# A minibinder against a YhcG N-terminal domain-containing protein

The target is a YhcG N-terminal domain-containing protein from Bacteroidota. Its site runs along a helical stretch of mixed polar and nonpolar residues, with contributions from neighboring helices and loops.

Target sequence: MEVSEDSLFQSIKEIINQSREKVFRIANSTLLLTYWQIGQLIVEDEQKGKERAEYGKYTLKKLSKKLTLEFGKGFDESNLRNMRSFYNIFPIRDAVRHELSWTHYRLLLRQENNQKRIYYLNESIQNNWSSRDLKRQINSLACKSSAKSRH

The binder has 67 residues in three helices.

Starting sequence: SKAETEAEIHRLAAQQAEVLEEVRRAGKVTPANLRRMVTLNKQFFENFAALTGSDEPEESMQRYLTV

All structures and binding effects here are model predictions, and experiments might show otherwise. Each step changes the parent, the best binder so far, and only improvements are carried forward.

## 1. Proline 57 to isoleucine

With proline 57 changed to isoleucine, the binder is predicted to attach far less firmly. Pro57, in its third helix, only grazes target Leu31 and Lys73. Isoleucine instead meets target Arg20 in a shifted pose, and binder Glu58 loses its hydrogen bonds to target Thr103. A branched nonpolar side chain may fit poorly in the original arrangement.

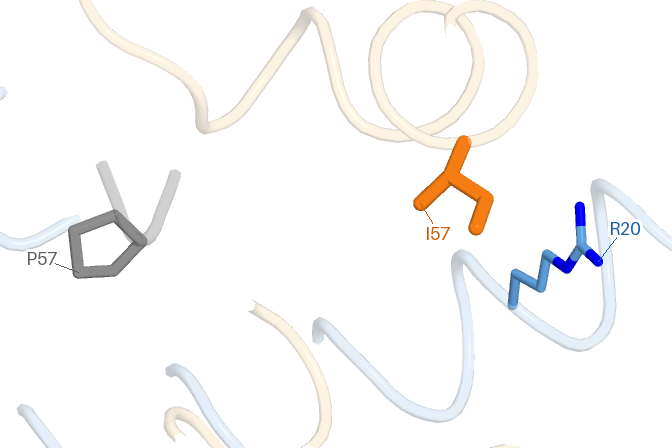
Proline 57 (gray) to isoleucine (orange) beside target Arg20 (blue), with the old binder overlaid on the new pose. In every panel, a dashed line is a polar contact in that particular model; only those that persist from model to model count as bonds in the text.

## 2. Asparagine 41 to leucine

Changing asparagine 41 to leucine is expected to put the binder ahead of its parent. This second-helix position gives up a hydrogen bond to target Thr34 and instead nestles against Thr30, Leu31 and Thr34. Threonine carries a methyl group as well as a hydroxyl, so the patch probably rewards nonpolar cover. Leu41 is kept.

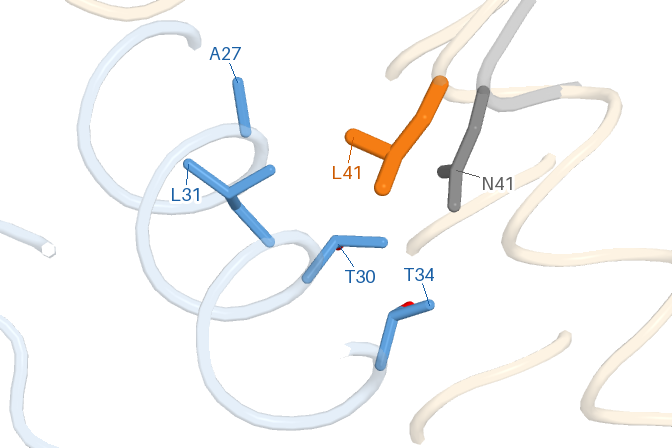
Asparagine 41 to leucine among target Ala27, Thr30, Leu31 and Thr34, with the old binder overlaid on the new pose.

## 3. Glutamine 16 to alanine and proline 57 to glutamine

After changing glutamine 16 to alanine and proline 57 to glutamine, modelled binding moves upward. In the binder's first helix, Ala16 loses a hydrogen bond to target Thr30 and most contact with Ile26 and Thr30. Binder Gln57 gains a hydrogen bond to the backbone of target Lys73, while binder Asp55 stops resting against that lysine. This step alone cannot divide the credit. Both changes are kept.

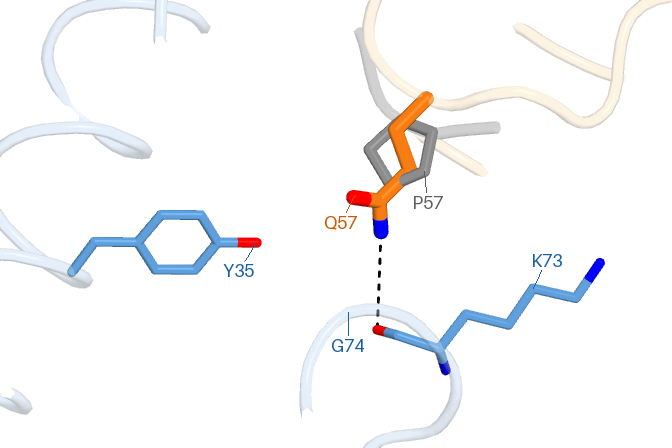
Proline 57 to glutamine beside target Tyr35, Lys73 and Gly74.

## 4. Alanine 13 to tyrosine and leucine 41 to alanine

With alanine 13 changed to tyrosine and leucine 41 to alanine, the binder is predicted to hold much more weakly. First-helix Tyr13 retains contact with target Val23 and Ile26 and reaches Lys22. Binder Ala41 merely brushes target Thr30 and Leu31, and neighboring second-helix residues lose contacts too. Removing the leucine is a plausible cause, although the tyrosine may contribute.

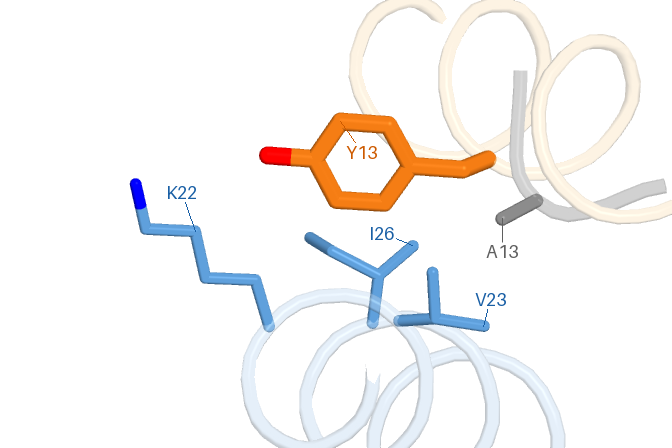
Alanine 13 to tyrosine beside target Lys22, Val23 and Ile26.

## 5. Glutamine 57 to proline

Returning glutamine 57 to proline is expected to leave the binder level with its parent. Proline rests against target Lys73 but cannot donate glutamine's hydrogen bond to its backbone. That bond appears dispensable, which points to binder Ala16 as the main source of the gain in step 3. The parent retains Gln57.

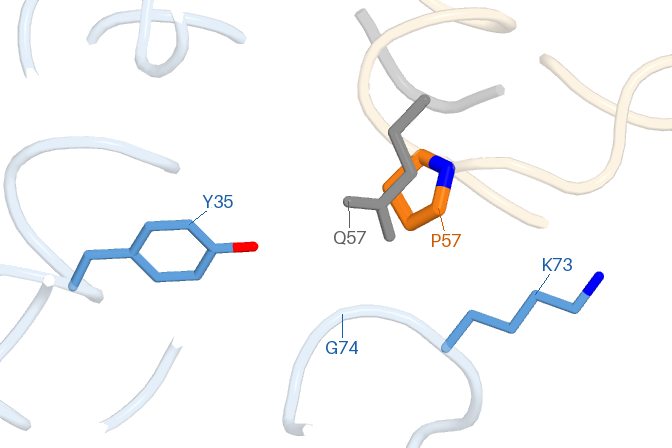
Glutamine 57 to proline beside target Tyr35, Lys73 and Gly74.

## 6. Glutamate 58 to aspartate

On changing glutamate 58 to aspartate, computed binding hardly moves. The third-helix glutamate hydrogen-bonds with target Ser101, Trp102 and Thr103 and forms a salt bridge with Arg106. The shorter aspartate keeps only a Thr103 hydrogen bond and the salt bridge, which may be all this position needs.

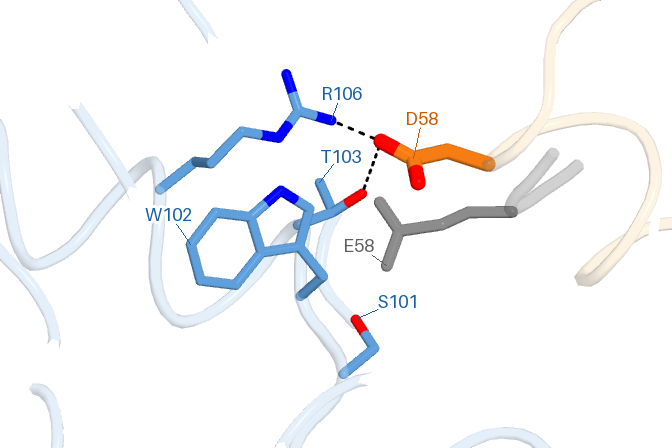
Glutamate 58 to aspartate near target Ser101, Trp102, Thr103 and Arg106.

## 7. Leucine 65 to valine

With leucine 65 changed to valine, the binder is predicted to attach about as firmly. Near the end of its third helix, leucine touches target Glu21 and Phe24, whereas valine reaches only Phe24. A smaller nonpolar group against the aromatic ring seems sufficient.

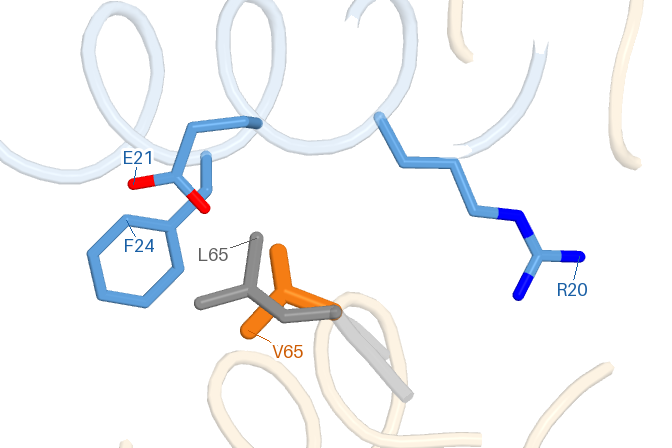
Leucine 65 to valine beside target Arg20, Glu21 and Phe24.

## 8. Tyrosine 64 to glutamate

Changing tyrosine 64 to glutamate is expected to leave the binder far behind its parent. The third-helix tyrosine lies against target Arg20 and Val23. With glutamate the pose shifts, and the side chain only skims target Phe24, Asn28, Ser101 and Trp102. The ring probably offers the valine and the arginine's long side chain a broad surface that glutamate cannot supply.

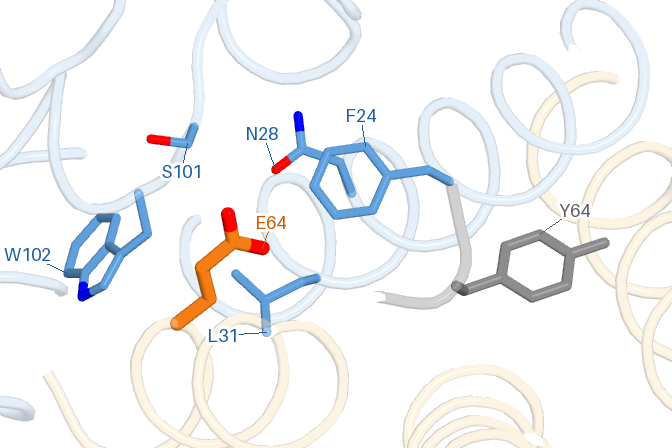
Tyrosine 64 to glutamate near target Phe24, Asn28, Leu31, Ser101 and Trp102, with the old binder overlaid on the new pose.

## 9. Tyrosine 64 to asparagine

After changing tyrosine 64 to asparagine, modelled binding drops steeply. Asparagine touches target Phe24 in place of Arg20 and Val23, and binder Asp55 loses its salt bridge to target Lys73. Since a neutral replacement also fares badly, loss of the ring explains both results better than charge alone.

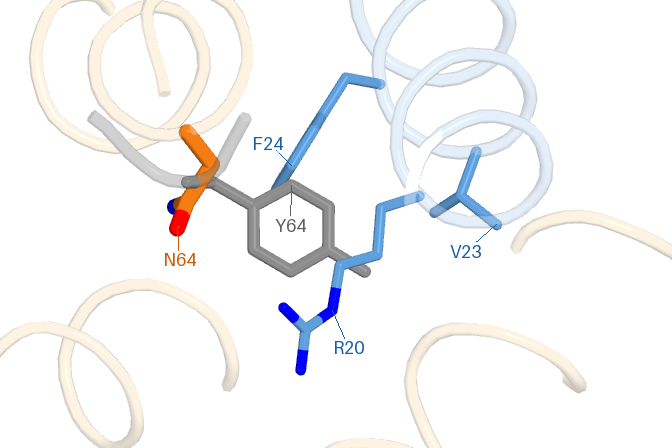
Tyrosine 64 to asparagine beside target Arg20, Val23 and Phe24.

## 10. Aspartate 55 to asparagine

With aspartate 55 changed to asparagine, the binder is predicted to hold about equally well. This loop residue trades its salt bridge with target Lys73 for a glancing contact. Water may compete for these charges, leaving little net benefit from pairing them.

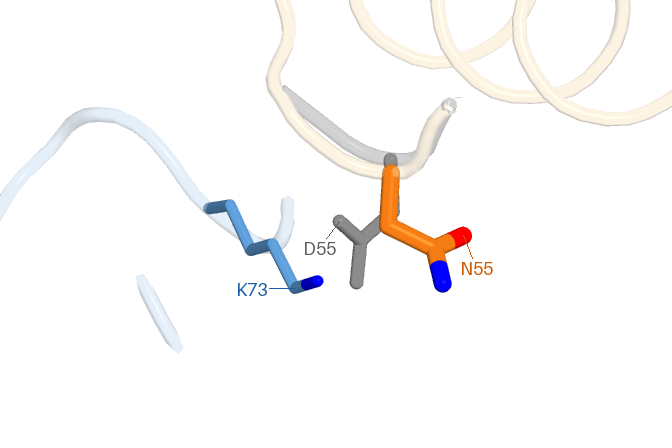
Aspartate 55 to asparagine beside target Lys73.

## 11. Alanine 13 to methionine

The change of alanine 13 to methionine is expected to come out even with the parent. Like tyrosine, methionine keeps contact with target Val23 and Ile26 and adds Lys22. There seems to be room here, but no reward for filling it. This fits the loss of binder Leu41 being the trouble in step 4, though a rigid tyrosine could behave differently from flexible methionine.

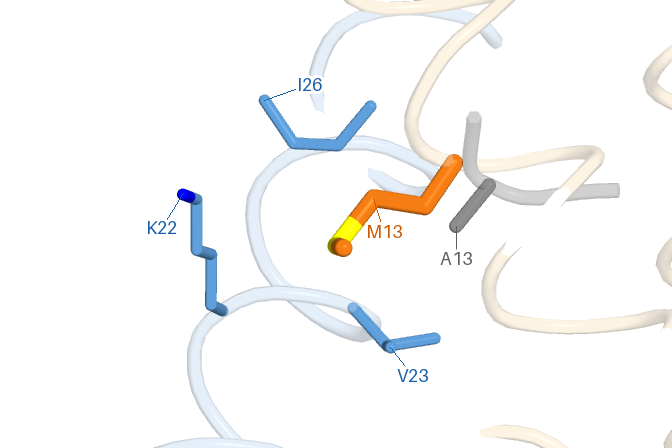
Alanine 13 to methionine beside target Lys22, Val23 and Ile26.

## 12. Leucine 20 to glutamine

On changing leucine 20 to glutamine, computed binding stays roughly where it was. Both side chains reach from the binder's first helix to target Ser29. Glutamine adds hydrogen bonds to target Ser29, Thr30 and the Ile26 backbone, but these may only repay the cost of stripping water from the polar groups.

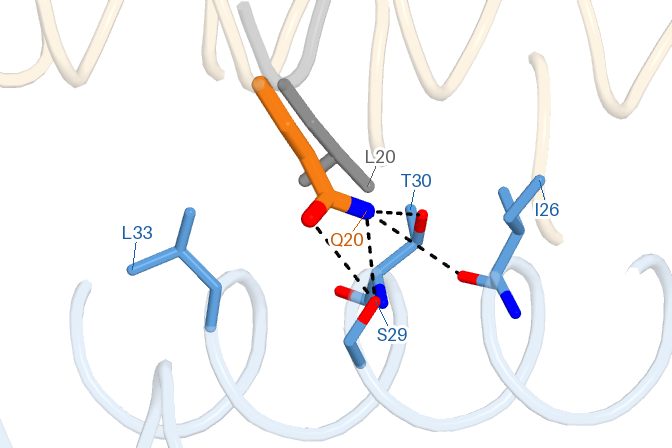
Leucine 20 to glutamine among target Ile26, Ser29, Thr30 and Leu33.

## 13. Methionine 37 to leucine

With methionine 37 changed to leucine, the binder is predicted to attach far less firmly. The second-helix methionine spans target Thr30, Leu33 and Thr34, while leucine misses Thr34. An unbranched chain may follow this surface better, although so modest a difference in contacts does not fully explain so large a loss.

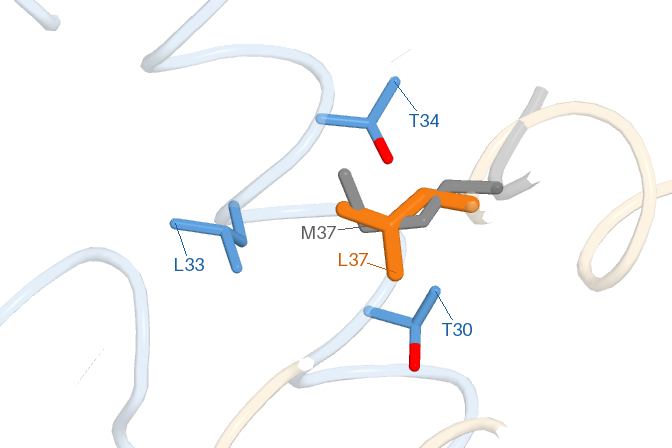
Methionine 37 to leucine beside target Thr30, Leu33 and Thr34.

## 14. Valine 38 to leucine

Changing valine 38 to leucine is expected to bring the binder out ahead of its parent. Valine, in the second helix, already touches target Phe71 and Phe75. Leucine keeps both and extends to target Thr34, probably filling the space between that residue and the aromatic rings more completely. Leu38 is kept.

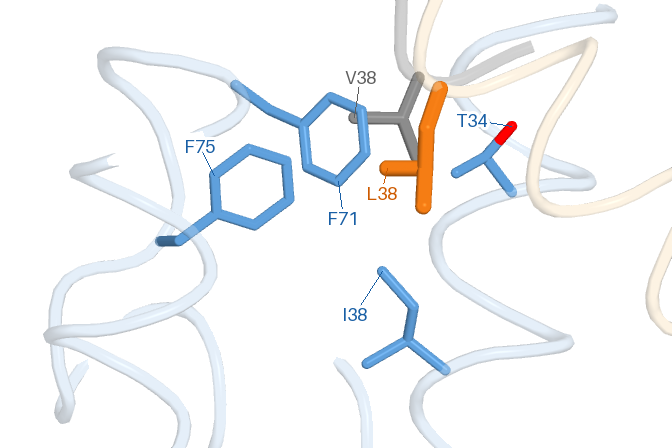
Valine 38 to leucine among target Thr34, Ile38, Phe71 and Phe75.

## 15. Aspartate 55 to asparagine

When the new parent has aspartate 55 changed to asparagine, modelled binding moves neither clearly up nor down. The salt bridge to target Lys73 again gives way to a faint contact, supporting the inference that it contributes little.

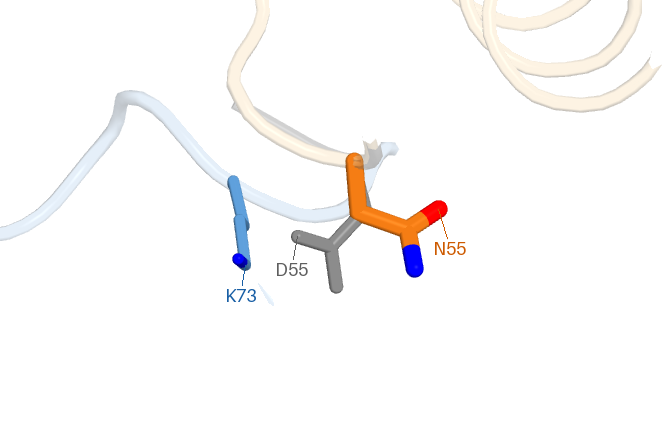
Aspartate 55 to asparagine next to target Lys73.

## 16. Glutamate 58 to aspartate

With glutamate 58 changed to aspartate in this parent, the binder is predicted to attach with similar firmness. Contact with target Trp102 disappears, but a hydrogen bond to Thr103 and the salt bridge to Arg106 persist. As in step 6, the carboxylate seems to serve at either length.

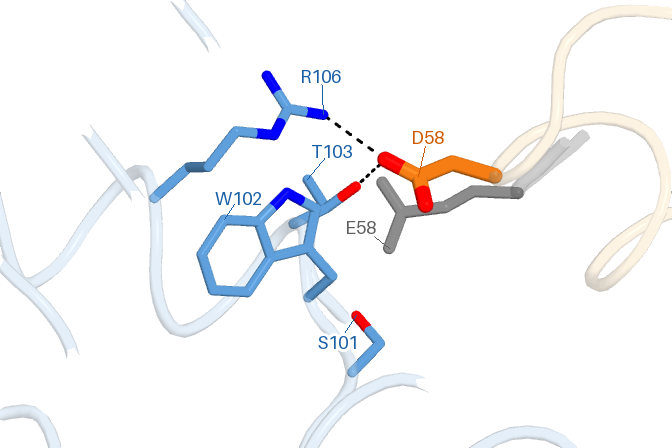
Glutamate 58 to aspartate beside target Ser101, Trp102, Thr103 and Arg106.

## The resulting design

The best design comes from step 14 and is predicted to bind far better than the start. It carries glutamine 16 to alanine, valine 38 to leucine, asparagine 41 to leucine and proline 57 to glutamine.

Final sequence: SKAETEAEIHRLAAQAAEVLEEVRRAGKVTPANLRRMLTLLKQFFENFAALTGSDEQEESMQRYLTV

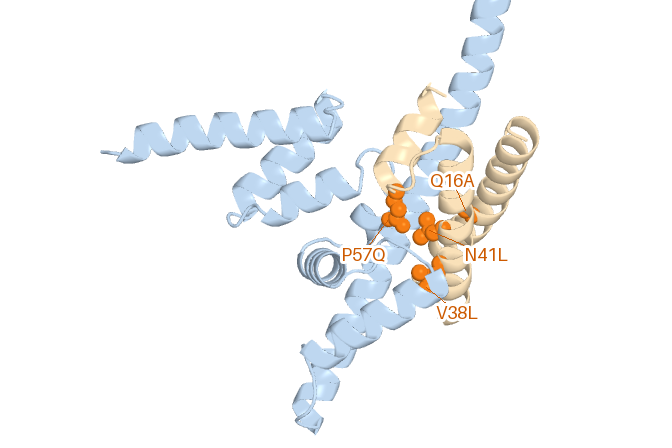
The final complex, with the target pale blue, the binder pale orange and side chains that differ from the start as orange spheres.

## What the target wants

The predictions favor well-fitted nonpolar side chains along the binder's second helix: leucine at 41 against target Thr30, Leu31 and Thr34, leucine at 38 against target Thr34, Phe71 and Phe75, and methionine at 37 beside target Thr30 and Leu33. They also favor tyrosine at binder position 64, covering target Arg20 and Val23, and probably a small residue at 16.

Other binder positions are more forgiving in the model. Either acid serves at 58, facing target Thr103 and Arg106, as does glutamine or proline at 57 and leucine or valine at 65. Extra bulk at 13, added hydrogen bonds at 20 and the salt bridge at 55 bring no clear predicted benefit.

The predictions argue against isoleucine at 57, leucine at 37, smaller polar replacements for the ring at 64 and giving up the leucine at 41. On this surface, nonpolar character appears to help only when the shape fits.